Interviewer: The target is a DUF1311 domain-containing protein from Bacteroidota: MKKNLLTVLLLLLSVGITQAQTREKAQTQDAETKEAINAFKTVDAELNAVFSKILTQYKSDTEFIKNVKEAQELWLKFRAAEVKAKFPDRTPGTYASGHTICVNDYLTELTVSRIVTLKIWLNGTYEGDICSGSVKIN

The starting nanobody, numbered sequentially, is: EVQLQASGGGLVQPGGSLRLSCAASGINILFFALSWYRQAPGKQREVVATIRDVDNIKYQDSVEGRFTISRDMAKNTVYLQMNSLKPEDTAVYFCNAQKYYRPSLQYWGQGTQVTVSS

Structure prediction before any mutation:
Amino acid sequence: MKKNLLTVLLLLLSVGITQAQTREKAQTQDAETKEAINAFKTVDAELNAVFSKILTQYKSDTEFIKNVKEAQELWLKFRAAEVKAKFPDRTPGTYASGHTICVNDYLTELTVSRIVTLKIWLNGTYEGDICSGSVKIN
Amino acid sequence: EVQLQASGGGLVQPGGSLRLSCAASGINILFFALSWYRQAPGKQREVVATIRDVDNIKYQDSVEGRFTISRDMAKNTVYLQMNSLKPEDTAVYFCNAQKYYRPSLQYWGQGTQVTVSS
């Protein structure tokens, strides 16, 4: 009888430990989800700032401005399409918990890559670069 | 599996130079803020330098002007060029990669010892 009571107490303790670990993991994942959402919002704001700076610096080149605006509009549609391609709509429950983290991290990566490309126009290029195109000469 | 392999430490005299390297695998460093940290015996680990891109570089005051952080995207590697080394630079140096604005998503390399003594 005392051995059965000790066994029940050990089982109740192990269930309680498992429940606490599960709750801690869920709270950590919620914090990570908010972090991932905020990371994307932050880099998206950086993209908009970089683009606005290009429009200001190059406003006298009307053909470039027309073309870069069109390129950015198409790129924003491309970004959305890339996300749908990597994470297509599926039957509910198909994606693991934390799926929102993965979507936002992918959005962040795509957006960082675009920022790098657009910064070519802010950085400029060297005198004599035959591939300079519309990029300013430093 | 993500790995950051730090190397290039050693013993050097005061005024000398060392170049630390941290080769990354399993991540693309383009998406990470890359840092060098150091820890001297009995002290807390402290950030030495951080790079996200050429416009976003920060140094600890005590090393600014002597140390240069850089990266090579083709080799997926971050460097710390350490010049004018002083005995107080003696520490284990660690590289760190943290995804942009994602402090909970970061990776650490193994340490490499730097010893500055005559």

All structures and outcomes here are computed predictions, untested by experiment.

What happens with binder replacements D53G and K99S?

Designer: Asp53 forms a salt bridge with target Lys119, and Lys99 with target Glu109. The candidate ranks far lower, with no reliable placement. Losing either charge pair could be responsible.

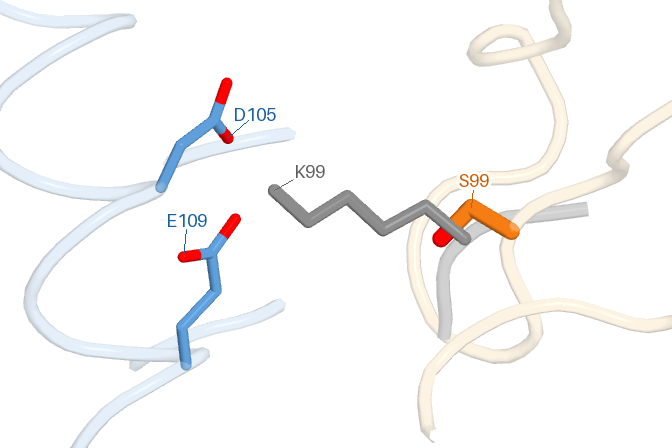
K99S beside target Asp105 and Glu109, with the old side chain gray, the new orange and target residues blue. The close-ups each come from a single predicted structure, whose polar contacts are dashed; some don't hold up in repeat predictions, and the text doesn't count them.

Interviewer: What about R52D with Y101R?

Designer: Arg52 pairs with target Glu46, while Tyr101 hydrogen-bonds to it and rests against target Ala39, Thr42 and Val43. Computed binding goes down sharply, and the arrangement is uncertain. Aspartate may repel Glu46, and arginine may suit that largely nonpolar patch poorly.

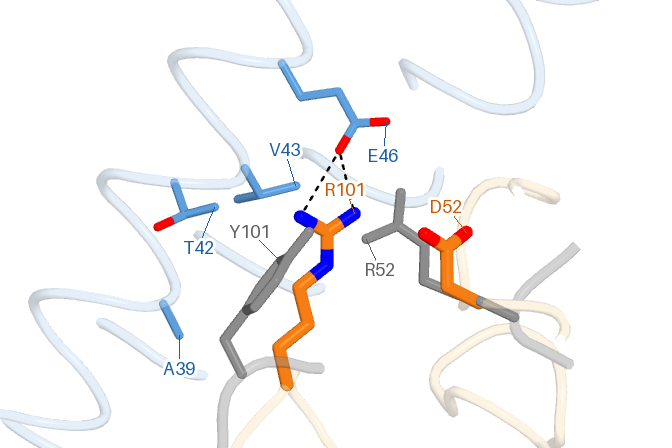
Y101R and R52D with target Ala39, Thr42, Val43 and Glu46.

Interviewer: And F31Y with Y101F?

Designer: Phe31, in CDR1, lies against target Glu109 and Val112; Tyr101, in CDR3, bonds to target Glu46. This candidate ranks higher and becomes the parent for further replacements. Tyr31 adds a hydrogen bond to target Ser113, while Phe101 loses Glu46 but keeps the nonpolar patch. Either the added bond or the more hydrophobic ring could help.

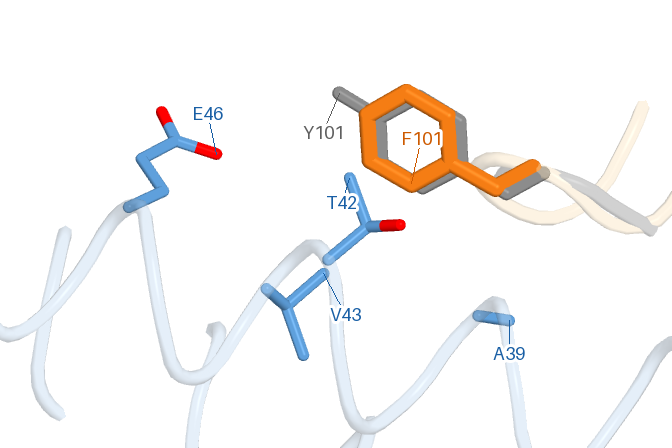
Y101F with target Ala39, Thr42, Val43 and Glu46.

Interviewer: How do F101R, R102N and S104R fare?

Designer: Phe101 covers that patch, Arg102 pairs with target Glu35 and Asp105, and Ser104 hydrogen-bonds to Glu35. The combination is computed to be strongly unfavorable. No dependable complex emerges, perhaps because CDR3 gives up nonpolar and charged contacts together.

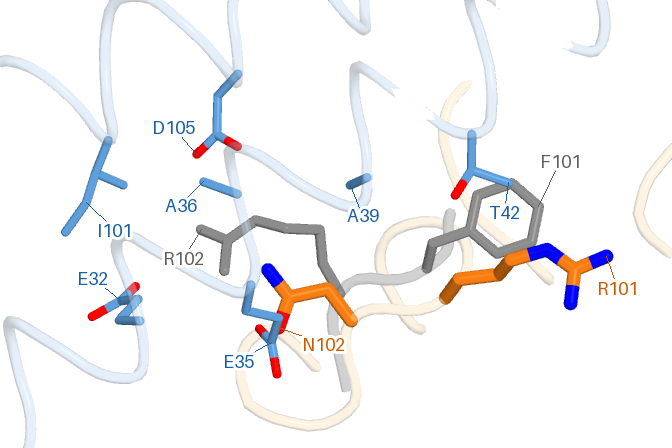
R102N and F101R overlaid on the parent's pose, near target Glu35, Ala39, Thr42 and Asp105.

Interviewer: What does Y100L do?

Designer: Tyr100 contacts target Val112. Leucine is predicted to boost binding and is carried forward. It touches the same valine, so the contacts don't explain the gain.

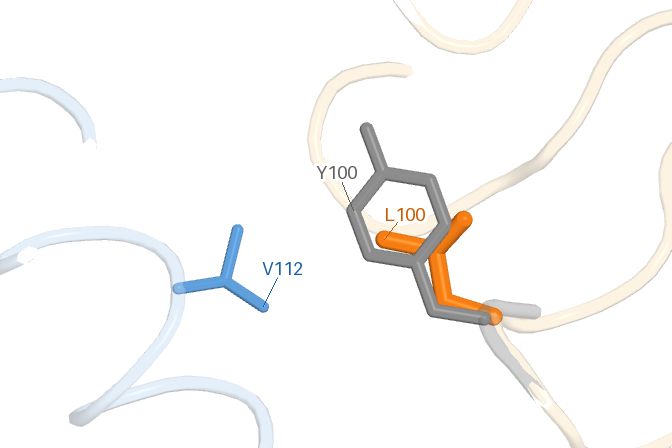
Y100L beside target Val112.

Interviewer: And L30R with R52P?

Designer: Leu30 grazes target Val112, Ser113 and Val116; Arg52 pairs with target Glu46. The candidate ranks far below the parent. Arg30 remains peripheral, Pro52 makes no lasting contact, and binder Phe101 displaces Leu100 at target Val112. The lost salt bridge, or proline constraining CDR2, may be to blame.

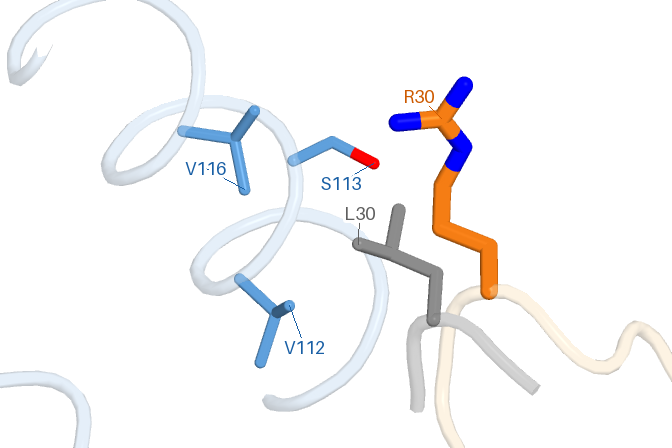
L30R with target Val112, Ser113 and Val116.

Interviewer: What about R102H alone?

Designer: Arg102 forms salt bridges with target Glu32, Glu35 and Asp105, and lies along target Ala36 and Ala39. Histidine is predicted to diminish binding greatly, leaving the placement unresolved. Shorter and mostly neutral, it probably cannot satisfy this acidic cluster.

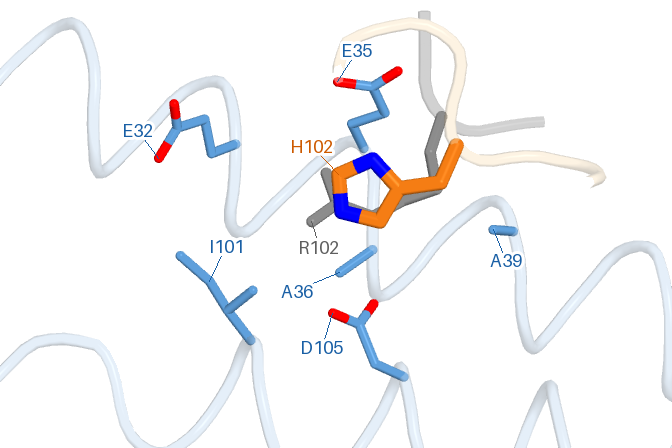
R102H with target Glu32, Glu35 and Asp105.

Interviewer: And K99A?

Designer: Lys99 lies against target Glu109 and pairs with its charge. Computed binding goes down steeply, with no trustworthy geometry. Alanine removes both charge and contact surface, and either might matter.

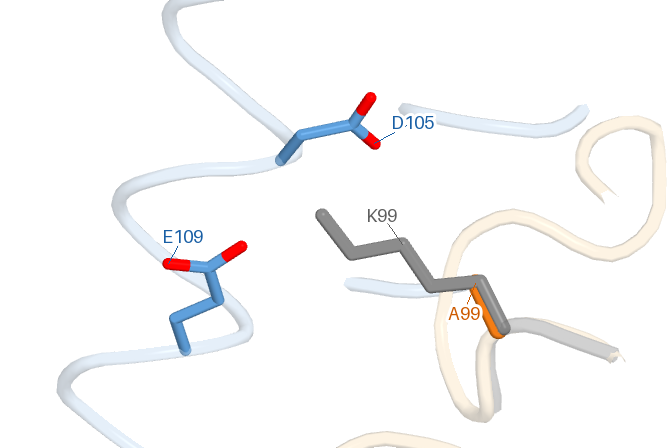
K99A overlaid on the parent's pose, beside target Asp105 and Glu109.

Interviewer: How does Y31S with L100F compare?

Designer: Tyr31 touches target Glu109, Val112 and Ser113, and Leu100 shares that valine. The candidate is predicted to bind much worse. Both new residues reach Val112, but Ser31 loses the other contacts. Binder Leu30 settles against Ser113, and Lys99 shifts from Glu109 to target Asp105 and Thr108. Losing the ring at 31 plausibly hurts, though Phe100 may contribute.

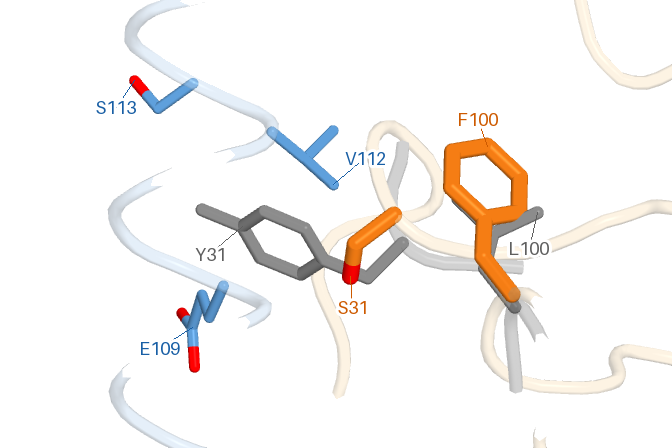
Y31S and L100F with target Glu109, Val112 and Ser113.

Interviewer: What comes of V54E with K99F?

Designer: Val54 has no consistent target contact, while Lys99 pairs with target Glu109. Computed binding goes up, making this the parent. Glu54 also lacks a steady partner, but Phe99 spreads across target Asp105, Thr108 and Glu109. Broader packing may outweigh the lost salt bridge, although the replacements aren't tried separately.

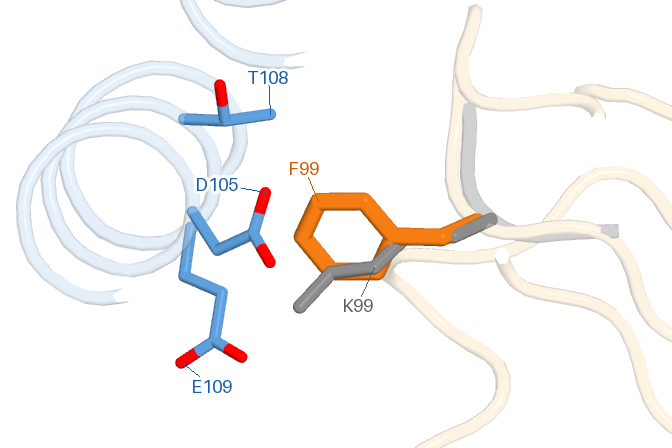
K99F with target Asp105, Thr108 and Glu109.

Interviewer: And R52Y?

Designer: Arg52 still pairs with target Glu46. Tyrosine ranks far lower, without a credible binding position. This single replacement suggests that the salt bridge matters here.

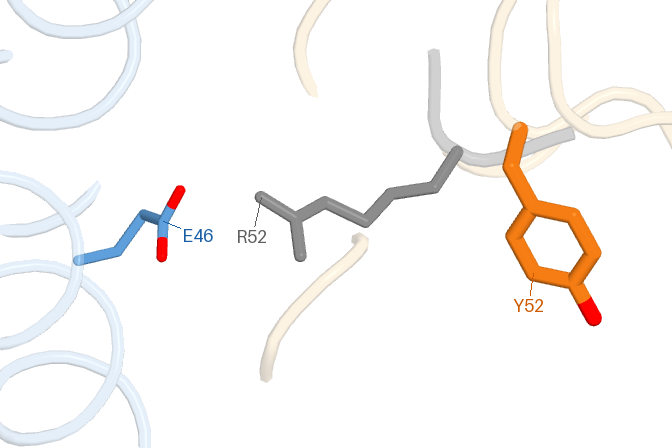
R52Y beside target Glu46.

Interviewer: What about L30V, L100M and L105Y?

Designer: Leu30 skims target Val112, Ser113 and Val116, Leu100 contacts Val112, and Leu105 brushes target Glu35 and Asp105. The set is computed to be favorable and becomes the parent. Val30 stays peripheral, Met100 lightly touches target Ala39, Val43, Thr108 and Val112, and binder Tyr105 rests against target Asp105. A closer CDR3 fit may explain it, but no single replacement can take credit.

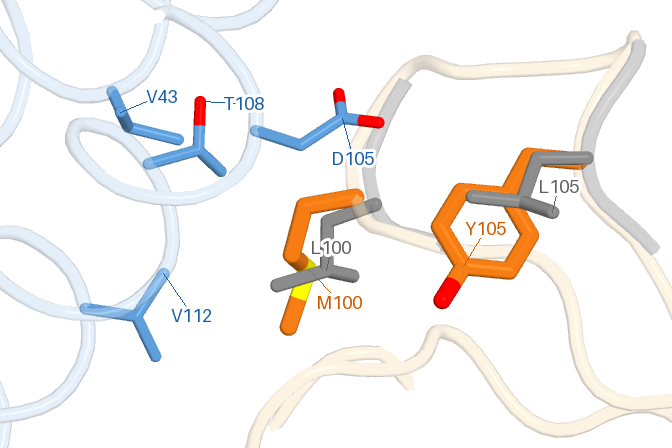
L100M and L105Y with target Val43, Asp105, Thr108 and Val112.

Interviewer: How do F99K and R102H fare?

Designer: Phe99 covers target Asp105, Thr108 and Glu109, and Arg102 engages the acidic cluster. The pair is predicted to bind far worse, and its contacts are uncertain. R102H is already costly alone, so restoring lysine need not be the cause.

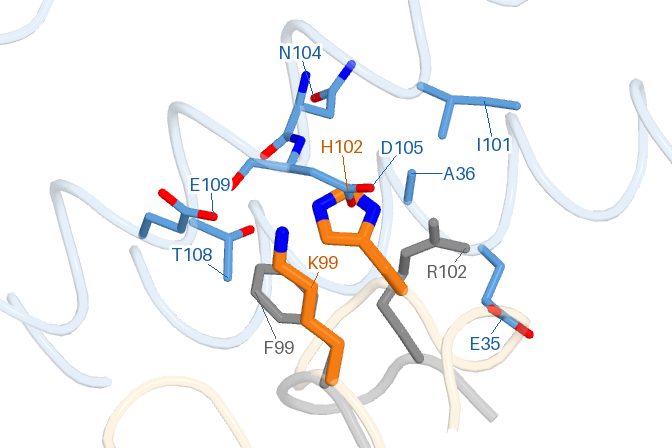
R102H and F99K overlaid on the parent's pose, near target Glu35, Asp105, Thr108 and Glu109.

Interviewer: And Y31L with S104A?

Designer: Tyr31 lies over target Glu109 and Val112 and hydrogen-bonds to Ser113; binder Ser104 bonds to target Glu35 through backbone and side chain. Computed binding goes far down, with no settled arrangement. Both replacements remove hydroxyls, so lost hydrogen bonds are a likely reason.

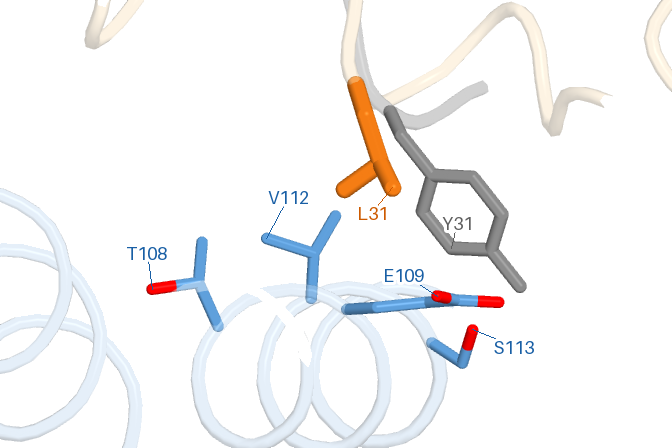
Y31L with target Thr108, Glu109, Val112 and Ser113.

Interviewer: What do F101L, R102Y and S104F do?

Designer: Phe101 occupies the target's nonpolar patch, Arg102 its acidic cluster, and Ser104 holds target Glu35. The candidate ranks much lower and cannot be placed reliably. Aromatic bulk probably cannot substitute for charge and hydrogen bonding around Glu35.

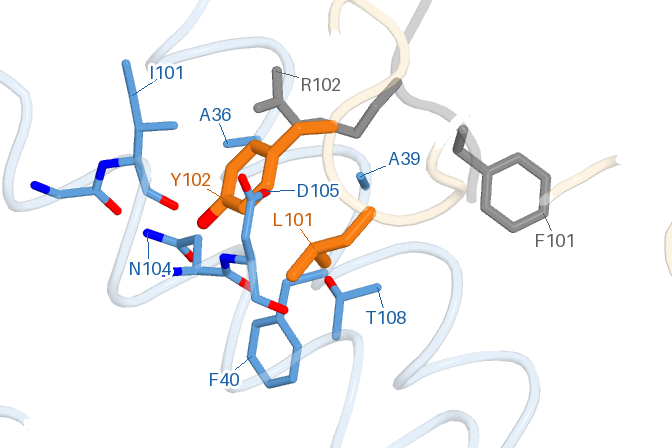
R102Y and F101L overlaid on the parent's pose, near target Ala36, Ala39, Phe40 and Asp105.

Interviewer: What about F99Y?

Designer: Phe99 sits against target Asp105, Thr108 and Glu109. Adding a hydroxyl is computed to be highly unfavorable. Tyr99 gains a hydrogen bond to the Asp105 backbone and keeps Thr108, but loses Glu109. Accommodating the hydroxyl may pull the ring from a better position.

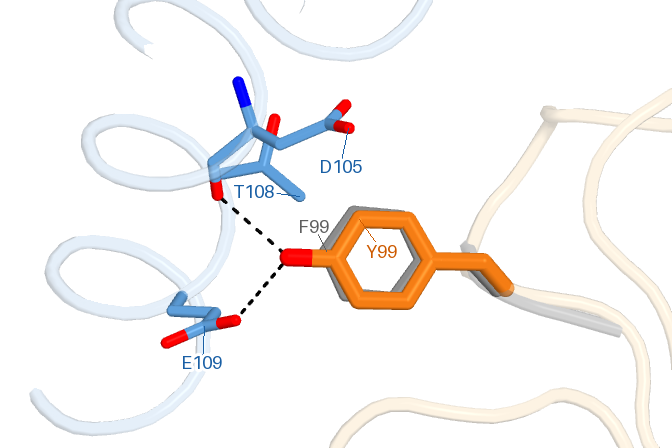
F99Y with target Asp105, Thr108 and Glu109.

Interviewer: And R52K with R102H?

Designer: Arg52 pairs with target Glu46, and Arg102 with target Glu32, Glu35 and Asp105. These replacements are predicted to diminish binding severely, and no clear complex results. His102 could account for that alone, leaving open whether lysine works at 52.

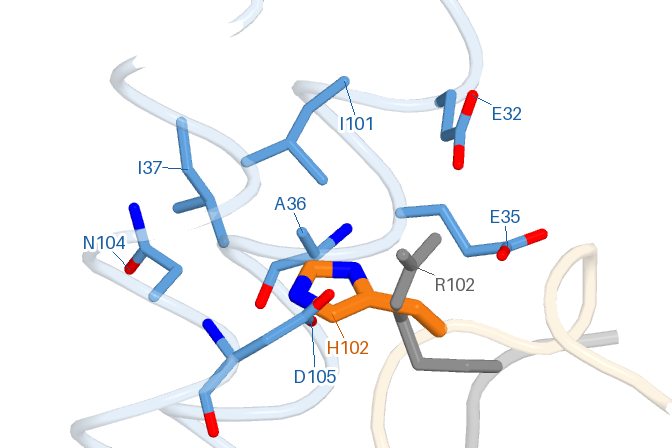
R102H overlaid on the parent's pose, near target Glu32, Glu35 and Asp105.

Interviewer: Which design ranks highest overall?

Designer: The one carrying L30V, F31Y, V54E, K99F, Y100M, Y101F and L105Y. It is predicted to bind far better than the start, with a confidently modelled interface: EVQLQASGGGLVQPGGSLRLSCAASGINIVYFALSWYRQAPGKQREVVATIRDEDNIKYQDSVEGRFTISRDMAKNTVYLQMNSLKPEDTAVYFCNAQFMFRPSYQYWGQGTQVTVSS

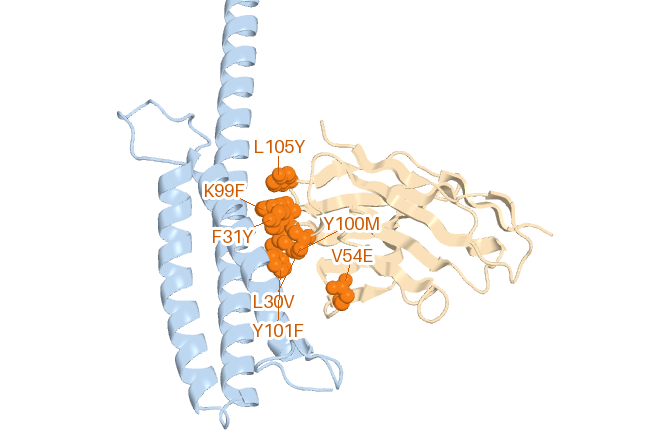
The final complex, with the target pale blue, the binder pale orange and side chains differing from the start as orange spheres.

Interviewer: What does this target want from a binder?

Designer: The predictions favor charge pairing and aromatic packing across its helices. Keep binder Arg102 facing target Glu32, Glu35 and Asp105, and Arg52 facing target Glu46. The best design also retains Ser104 for target Glu35, and Asp53 and Asp55 for target Lys119, though none is varied alone.

For packing, they favor phenylalanine at 99 against target Thr108 and its neighbors, phenylalanine at 101 over target Ala39, Thr42 and Val43, and tyrosine at 31 reaching target Ser113. Leucine or methionine suits 100, and tyrosine fits 105, although most of these preferences come from combined replacements. They disfavor losing the positive charge at 52 or 102, putting alanine or tyrosine at 99, and, less certainly, removing the ring at 31 or 101.